Biochemist: The target is a putative NTP binding protein with a STAS domain, from Chromatiaceae: MSAGKKKSAQNSVLTLGGELTIYTVTETLSRLRAYLKEHDSCELDLAGVTEIDSAGLQLLLWTRRTAAEQGARFHLAARSDAVAEVLAILQLEPVFDDGSATRAVEDPA

The starting binder is an antibody Fv: VH: QVQLQQSGPRLVRPSQTLSLTCAISGDSISNEASTWSWIRQSPSRGLEWLGRTYYDFLWGNDYAVSVKSRITVNPDTSRNQFTLQLNSVTPEDTALYYCARTYWDESSNSLEGFGYWGQGTLVTVSS VL: QSALTQPASVSGSPGQSITISCTGTSSTNLNRGRVNWYQQHPDKAPKVLLYEVSKRPSGVSSRFSGSKSGNTASLTISGLQAEDQADYHCSSPTNNYEVVFGGGTKLTVL

Predicted structure:
Amino acid sequence: MSAGKKKSAQNSVLTLGGELTIYTVTETLSRLRAYLKEHDSCELDLAGVTEIDSAGLQLLLWTRRTAAEQGARFHLAARSDAVAEVLAILQLEPVFDDGSATRAVEDPA
Amino acid sequence: QVQLQQSGPRLVRPSQTLSLTCAISGDSISNEASTWSWIRQSPSRGLEWLGRTYYDFLWGNDYAVSVKSRITVNPDTSRNQFTLQLNSVTPEDTALYYCARTYWDESSNSLEGFGYWGQGTLVTVSS
Amino acid sequence: QSALTQPASVSGSPGQSITISCTGTSSTNLNRGRVNWYQQHPDKAPKVLLYEVSKRPSGVSSRFSGSKSGNTASLTISGLQAEDQADYHCSSPTNNYEVVFGGGTKLTVL
């Protein structure tokens, strides 16, 4: 694909909405794999996510791991209340917060 | 501590299937932090990553494009091992074959390299 | 032809510092790659020396250090010792879900 080189940092945020659950995770994984292959950074907008279960969370962790493995930046650009609640309960906000996980931006858990 | 023990034939005829097994102790094949690879080494090609299997709520595979049409890497959870099948071999597939583990440390957000390797299996493809 | 370019050989005397380079090719870019380094003695499996450019696993001497600038990663060995004589390999993941290795560098301690 000589003419189809990877897009530059002007790239779009990937927007996910609705359920991020066991019922949707295979379709969502397919979208994420295609996105990571084509972009130098991973920016996700989860403001439209209405429900998330353990499979959905595992998929977010997989995405962050995979971006890191490829040397791509990972940024969770927005999160819905549903996503924010799960991350807070499991004390995973430092894992997904942009930049650094320091004591100064510590979540309430 | 993690140990990888390889087994399989050392001589394979051209056009046949090369099959190797890597048995795991000290870790689980289905550990989501671990990824299980086959790597080979020859004087002409050096180290060459062939493919991997891993469990992340589903079993996944990735394969090197150079062998993608001929390779299968399969987990065997009941025996805590994984296998390499490489079909339609030629003398160019003669190499020292290794299995190896990569580990993702979630707490430090870091991917360790291939930290554990099998003992190696020299496979000769010859008439 | 390797996806990552390393010098075929490097030599140094005991006590010296040496540097082994690993450079991306037209098919592989290291600008954002997570470069790993492996040491391999004869008839042994490779051993990870560094991962993620510069991190040392437990048990690896601080004489081994790594860096990356643009498309080139470097392994530096300070205080060269006879047991450092070995082959050295770099590797990097790709955005195509593969792992690629350099061609390897034979280090001779004179």

Where do they meet?

Structural biologist: Mostly on target helices, around V25 to K37 and W62 to E69. All structures and outcomes here are computed predictions, not measurements. Numbering runs sequentially along each chain rather than by an antibody scheme.

Biochemist: What does heavy W104Y/E106K/N109P do?

Structural biologist: In CDR-H3, W104 rests against target R65 and A68, while E106 makes a salt bridge and N109 a hydrogen bond with target R64. The mutant ranks lower than the start and has no reliable pose. Lysine may repel R64 and proline lacks the bonding amide, but the individual effects can't be separated.

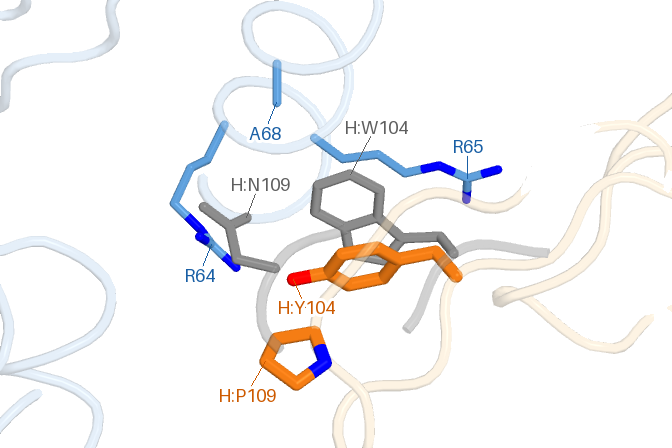
Heavy N109P and W104Y overlaid on the earlier pose, with old side chains gray, new ones orange, and target R64, R65 and A68 blue. Only one of the repeated predictions is pictured each time, with dashes for its possible hydrogen bonds; the text follows the consensus of the predictions, so the two can differ.

Biochemist: And heavy W104D alone?

Structural biologist: This removes the ring lying against target R65 and A68. Predicted affinity falls, and the placement is uncertain. Even near arginines, a small acid probably can't replace that broad packing surface.

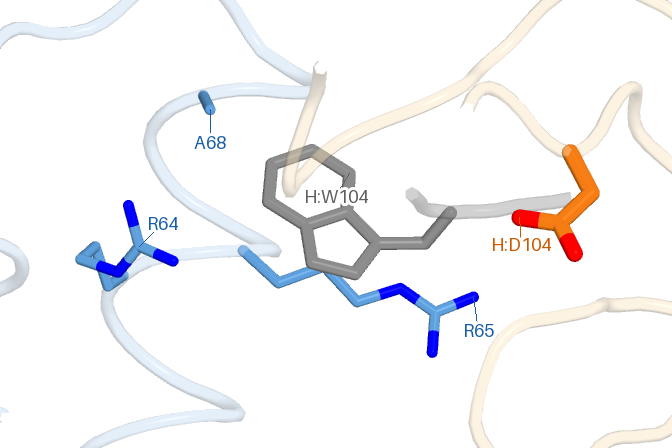
Heavy W104D overlaid on the earlier pose, beside target R64, R65 and A68.

Biochemist: What about heavy D56V with light P93L/Y97F?

Structural biologist: Heavy D56, in CDR-H2, touches target W62. In CDR-L3, P93 meets target E69, while Y97 contacts target R33 and T66 and hydrogen-bonds to the R33 backbone. The combination is expected to hurt, and no dependable pose emerges. Losing the tyrosine hydroxyl is one possible cause.

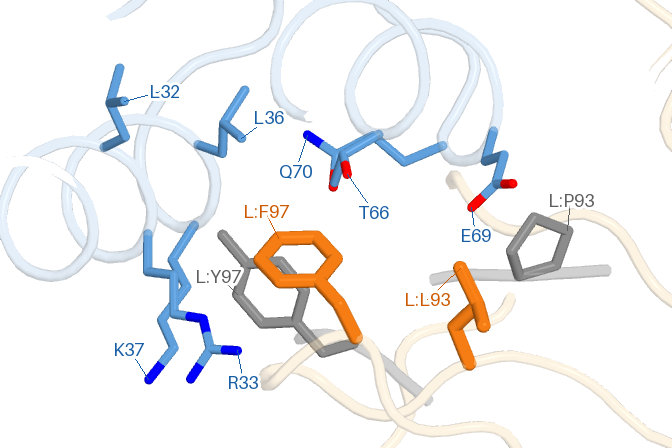
Light Y97F and P93L with target R33, T66 and E69.

Biochemist: How does light N95D fare?

Structural biologist: This CDR-L3 asparagine hydrogen-bonds to the backbone of target K37. The modelled interaction gets weaker, with the geometry unresolved. Aspartate's side chain can't donate a hydrogen bond, which may be why.

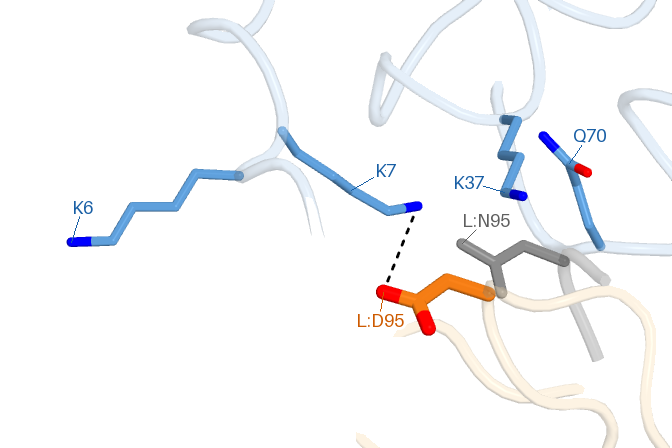
Light N95D with target K37 and Q70.

Biochemist: And heavy T35Q with light R32S/Y97W?

Structural biologist: Heavy T35, in CDR-H1, hydrogen-bonds to target R65. Light R32, in CDR-L1, touches target G71, and light Y97 sits against target R33 and T66. This mutant ranks lower, so the start remains the current lead. Without a trustworthy pose, the contacts can't tell us which mutation is responsible.

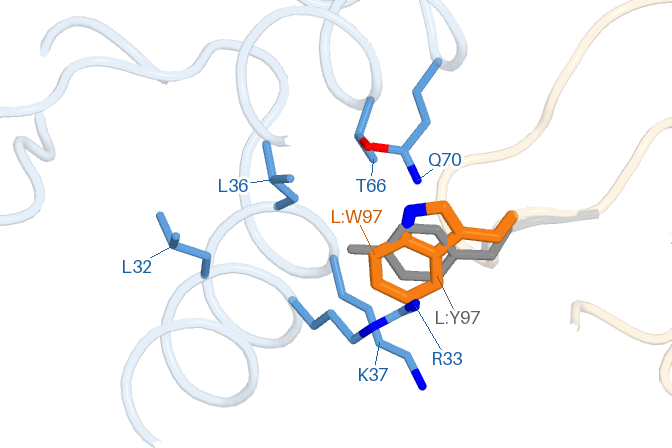
Light Y97W with target R33, L36 and T66.

Biochemist: What happens with heavy L111Y?

Structural biologist: The leucine, in CDR-H3, lies against target E69. Predicted affinity rises sharply, making this the current lead. Tyrosine touches both target R65 and E69, and light R32 gains a hydrogen bond to the target H39 backbone. A side chain with a polar group probably suits this charged patch better than leucine.

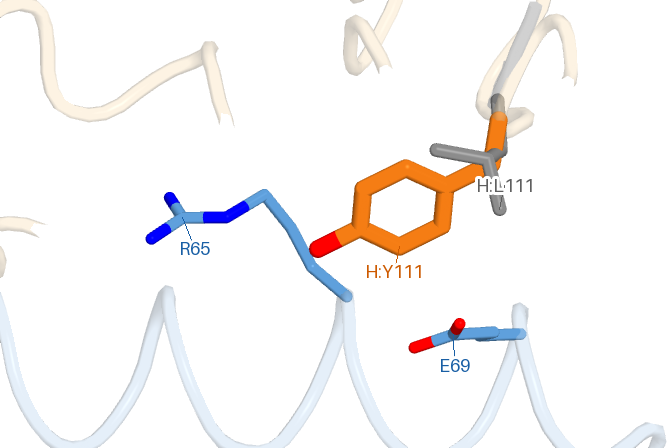
Heavy L111Y with target R65 and E69.

Biochemist: What does light R34I do on that background?

Structural biologist: This CDR-L1 arginine hydrogen-bonds to the target A68 backbone and touches E69 and G71. The mutant ranks higher and becomes the current lead. Isoleucine keeps the packing without the bond. The binder repositions: light N29 reaches target Q70, heavy F57 trades target V25 and L59 for I22, and heavy N109 leaves target A101. A compact side chain may allow a better overall fit.

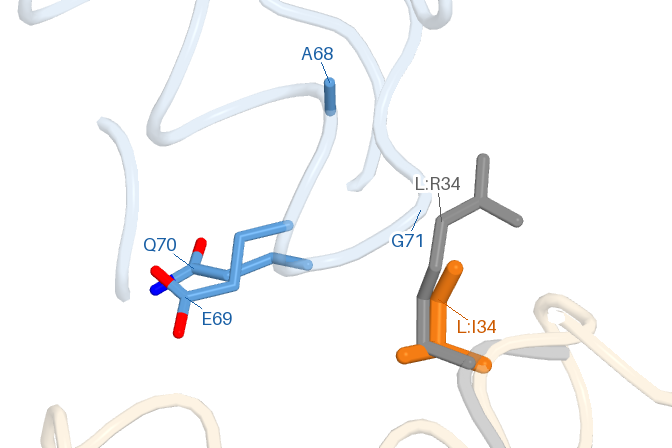
Light R34I with target A68, E69, Q70 and G71.

Biochemist: And heavy E32T?

Structural biologist: The glutamate, in CDR-H1, only grazes target Q58 and R65. Predicted affinity is essentially unchanged, so the current lead stays. Threonine just brushes R65, suggesting this position contributes little here.

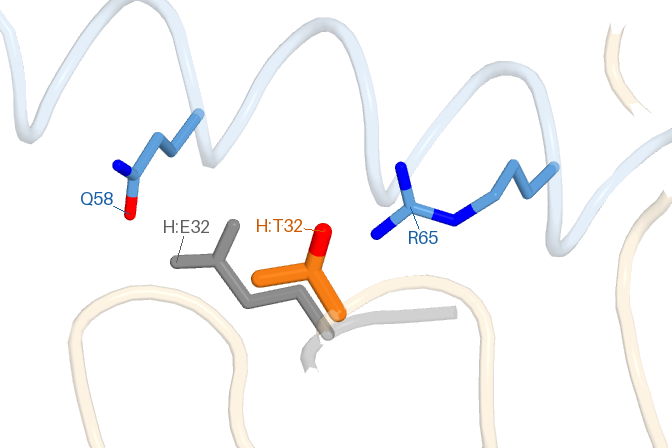
Heavy E32T with target Q58 and R65.

Biochemist: What about heavy D56V by itself?

Structural biologist: The aspartate now touches target W62 and forms a salt bridge with R65. The mutant ranks about level and isn't kept. Valine contacts target Q58, L59 and W62, while heavy E32 bonds to target Q58 and heavy L58 reaches target L29. These gains plausibly offset the lost bridge.

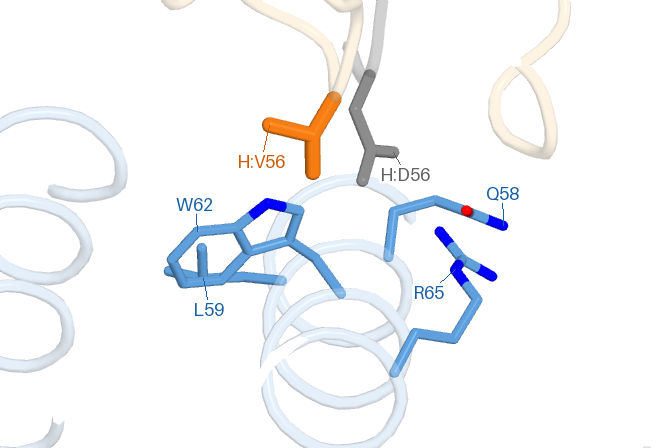
Heavy D56V with target Q58, L59, W62 and R65.

Biochemist: How about heavy L58S?

Structural biologist: This CDR-H2 leucine sits against target V25. The modelled interaction gets weaker. Serine makes no lasting contact, and the binder moves so that heavy F57 meets V25 instead. Losing leucine's hydrophobic packing is the likely cost.

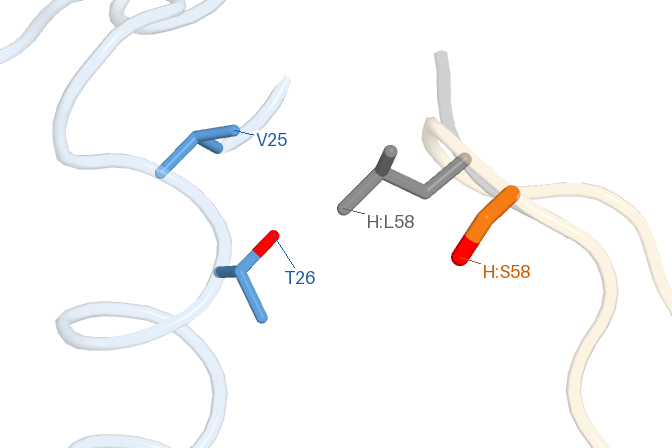
Heavy L58S with target V25 and T26.

Biochemist: What comes of heavy E32T/G60V/Y111R?

Structural biologist: Heavy E32 skims target Q58 and R65, heavy G60 in CDR-H2 has no stable contact, and heavy Y111 lies against target R65 and E69. Together the mutations are expected to help, and all three enter the current lead.

Heavy T32 brushes target R65, and heavy V60 grazes target L29 and R33. Heavy R111 forms a salt bridge with target E69 as heavy R52 loses its own, though it sits near the like-charged target R65. Heavy Y54 gains a hydrogen bond to target W62, and heavy L58 and W104 add packing against target L29 and E69, respectively. No single mutation can be credited.

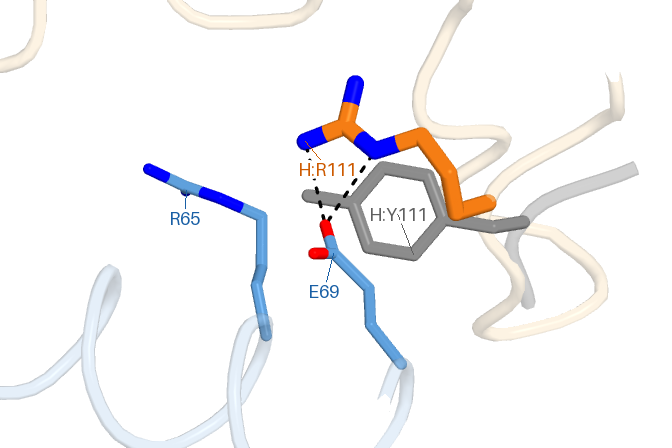
Heavy Y111R with target R65 and E69.

Biochemist: And heavy L58V/V60Y/N109D?

Structural biologist: Heavy L58 covers target V25 and L29, heavy V60 lightly touches target L29 and R33, and heavy N109 hydrogen-bonds to target R64. Predicted affinity falls steeply. In a shifted pose, valine meets target Q58, tyrosine bonds to that residue's backbone and touches target W62, and aspartate has no steady partner. Heavy Y54 and D56 lose their contacts with W62, and the latter also its bridge to target R65. Disrupted CDR-H2 seating may explain much of the drop.

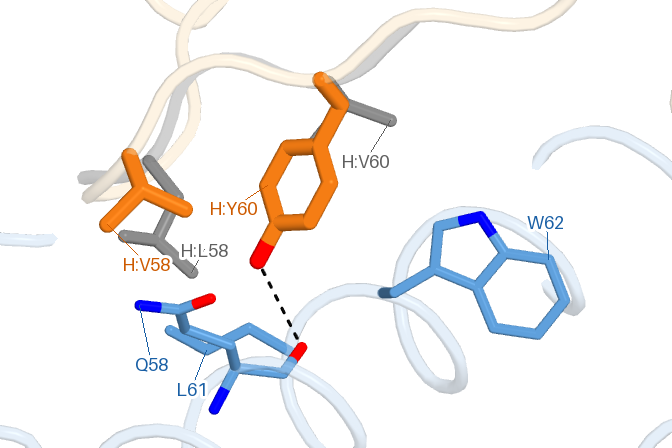
Heavy L58V and V60Y near target Q58, L61 and W62, with the old binder overlaid on the new pose.

Biochemist: What does heavy F57N do?

Structural biologist: This CDR-H2 ring nestles against target I22, A55 and Q58. The mutant ranks lower. Asparagine touches target V25, A55 and Q58 and bonds to the A55 backbone, but loses I22. The hydrogen bond apparently doesn't repay the lost nonpolar surface.

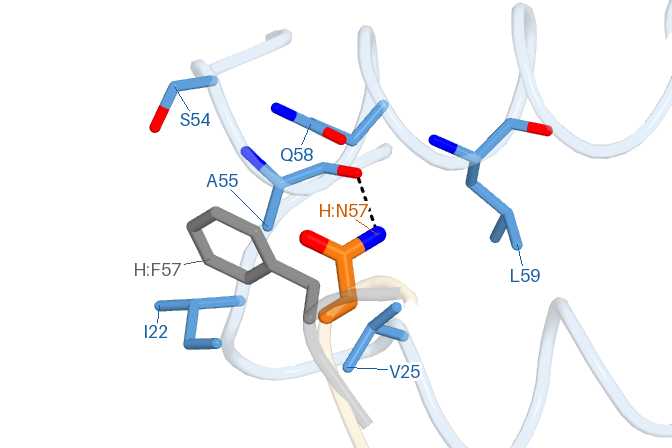
Heavy F57N with target I22, V25, A55 and Q58.

Biochemist: How does light R32F fare?

Structural biologist: The arginine now forms a salt bridge with target D40, bonds to the Q70 backbone and touches G71. The modelled interaction gets much weaker. Phenylalanine hardly reaches those residues, the binder shifts, and heavy W104 and light N29 lose target E69 and Q70, respectively. The site probably needs arginine's charge and hydrogen-bond donors.

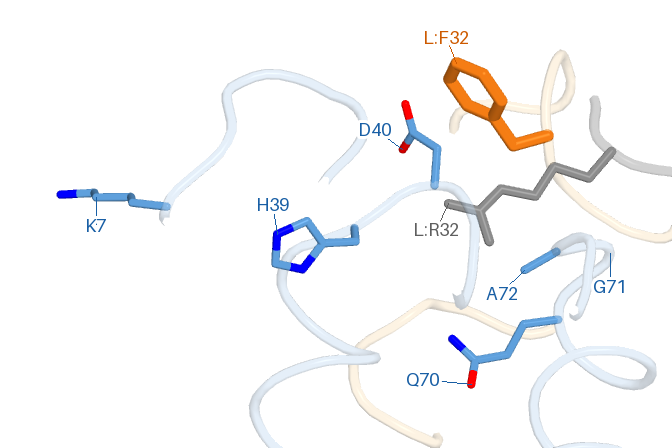
Light R32F with target D40, Q70 and G71.

Biochemist: And heavy R111T?

Structural biologist: The arginine pairs with target E69 but lies close to target R65. The ranking hardly moves, and the current lead stays. Threonine touches and hydrogen-bonds to E69. Elsewhere, heavy T32 and N109 gain contacts while heavy D56 and W104 lose some. A neutral hydrogen bond without charge repulsion may be a fair exchange for the salt bridge.

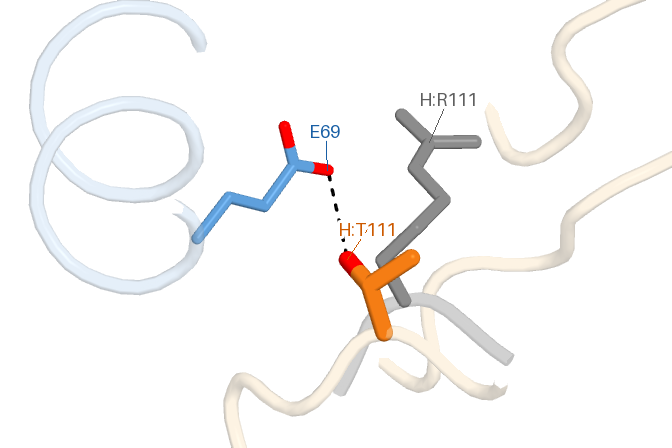
Heavy R111T with target E69.

Biochemist: What about light N95W?

Structural biologist: In the current lead, the asparagine rests against target K37. The mutation is expected to hurt badly. Tryptophan contacts target R33 and K37 and makes a backbone hydrogen bond to Q70, but the pose changes. Despite new contacts with target R65, heavy Y54 and D56 lose target W62, and heavy F57 loses target Q58. The bulky ring may lever CDR-H2 out of place.

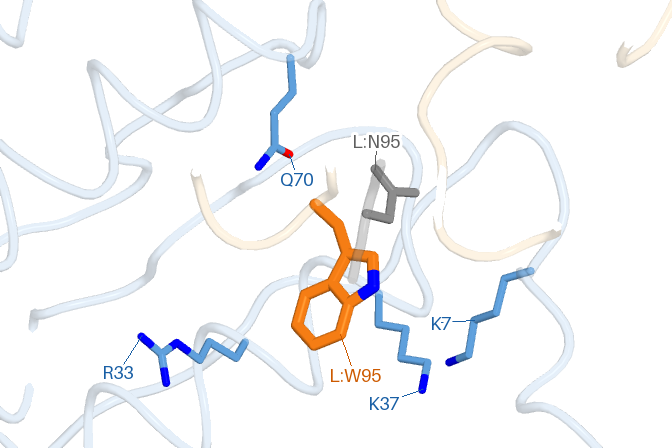
Light N95W with target R33, K37 and Q70.

Biochemist: Which design ranks highest overall?

Structural biologist: The one carrying heavy E32T/G60V/L111R and light R34I. It ranks far above the start, and its interface is confidently predicted: VH: QVQLQQSGPRLVRPSQTLSLTCAISGDSISNTASTWSWIRQSPSRGLEWLGRTYYDFLWVNDYAVSVKSRITVNPDTSRNQFTLQLNSVTPEDTALYYCARTYWDESSNSREGFGYWGQGTLVTVSS VL: QSALTQPASVSGSPGQSITISCTGTSSTNLNRGIVNWYQQHPDKAPKVLLYEVSKRPSGVSSRFSGSKSGNTASLTISGLQAEDQADYHCSSPTNNYEVVFGGGTKLTVL

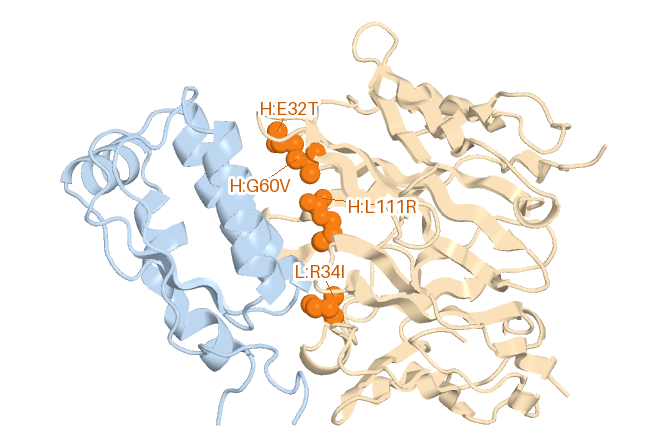
The final complex, with the target pale blue, the binder pale orange and side chains that differ from the start as orange spheres.

Biochemist: So what does this target want from a binder?

Structural biologist: The predictions favor hydrophobic side chains at heavy F57 and L58, facing target I22, A55, V25 and L29, and a broad ring at heavy W104 over target R65, A68 and E69. Beside target E69, they favor compact isoleucine at light 34 and a polar group at heavy 111, where arginine and threonine rank alike. Heavy 56 tolerates aspartate or valine against target W62.

They also favor arginine at light 32 for target D40 and Q70, and a small neutral amide at light 95 by target K37. Heavy N109 bonds to target R64, and heavy D62 and light Y97 hold target R33, though no mutant isolates their contributions.

The changes to avoid, on these predictions, are small polar residues at heavy 57, 58 or 104, a nonpolar ring at light 32, and an acid or bulky ring at light 95.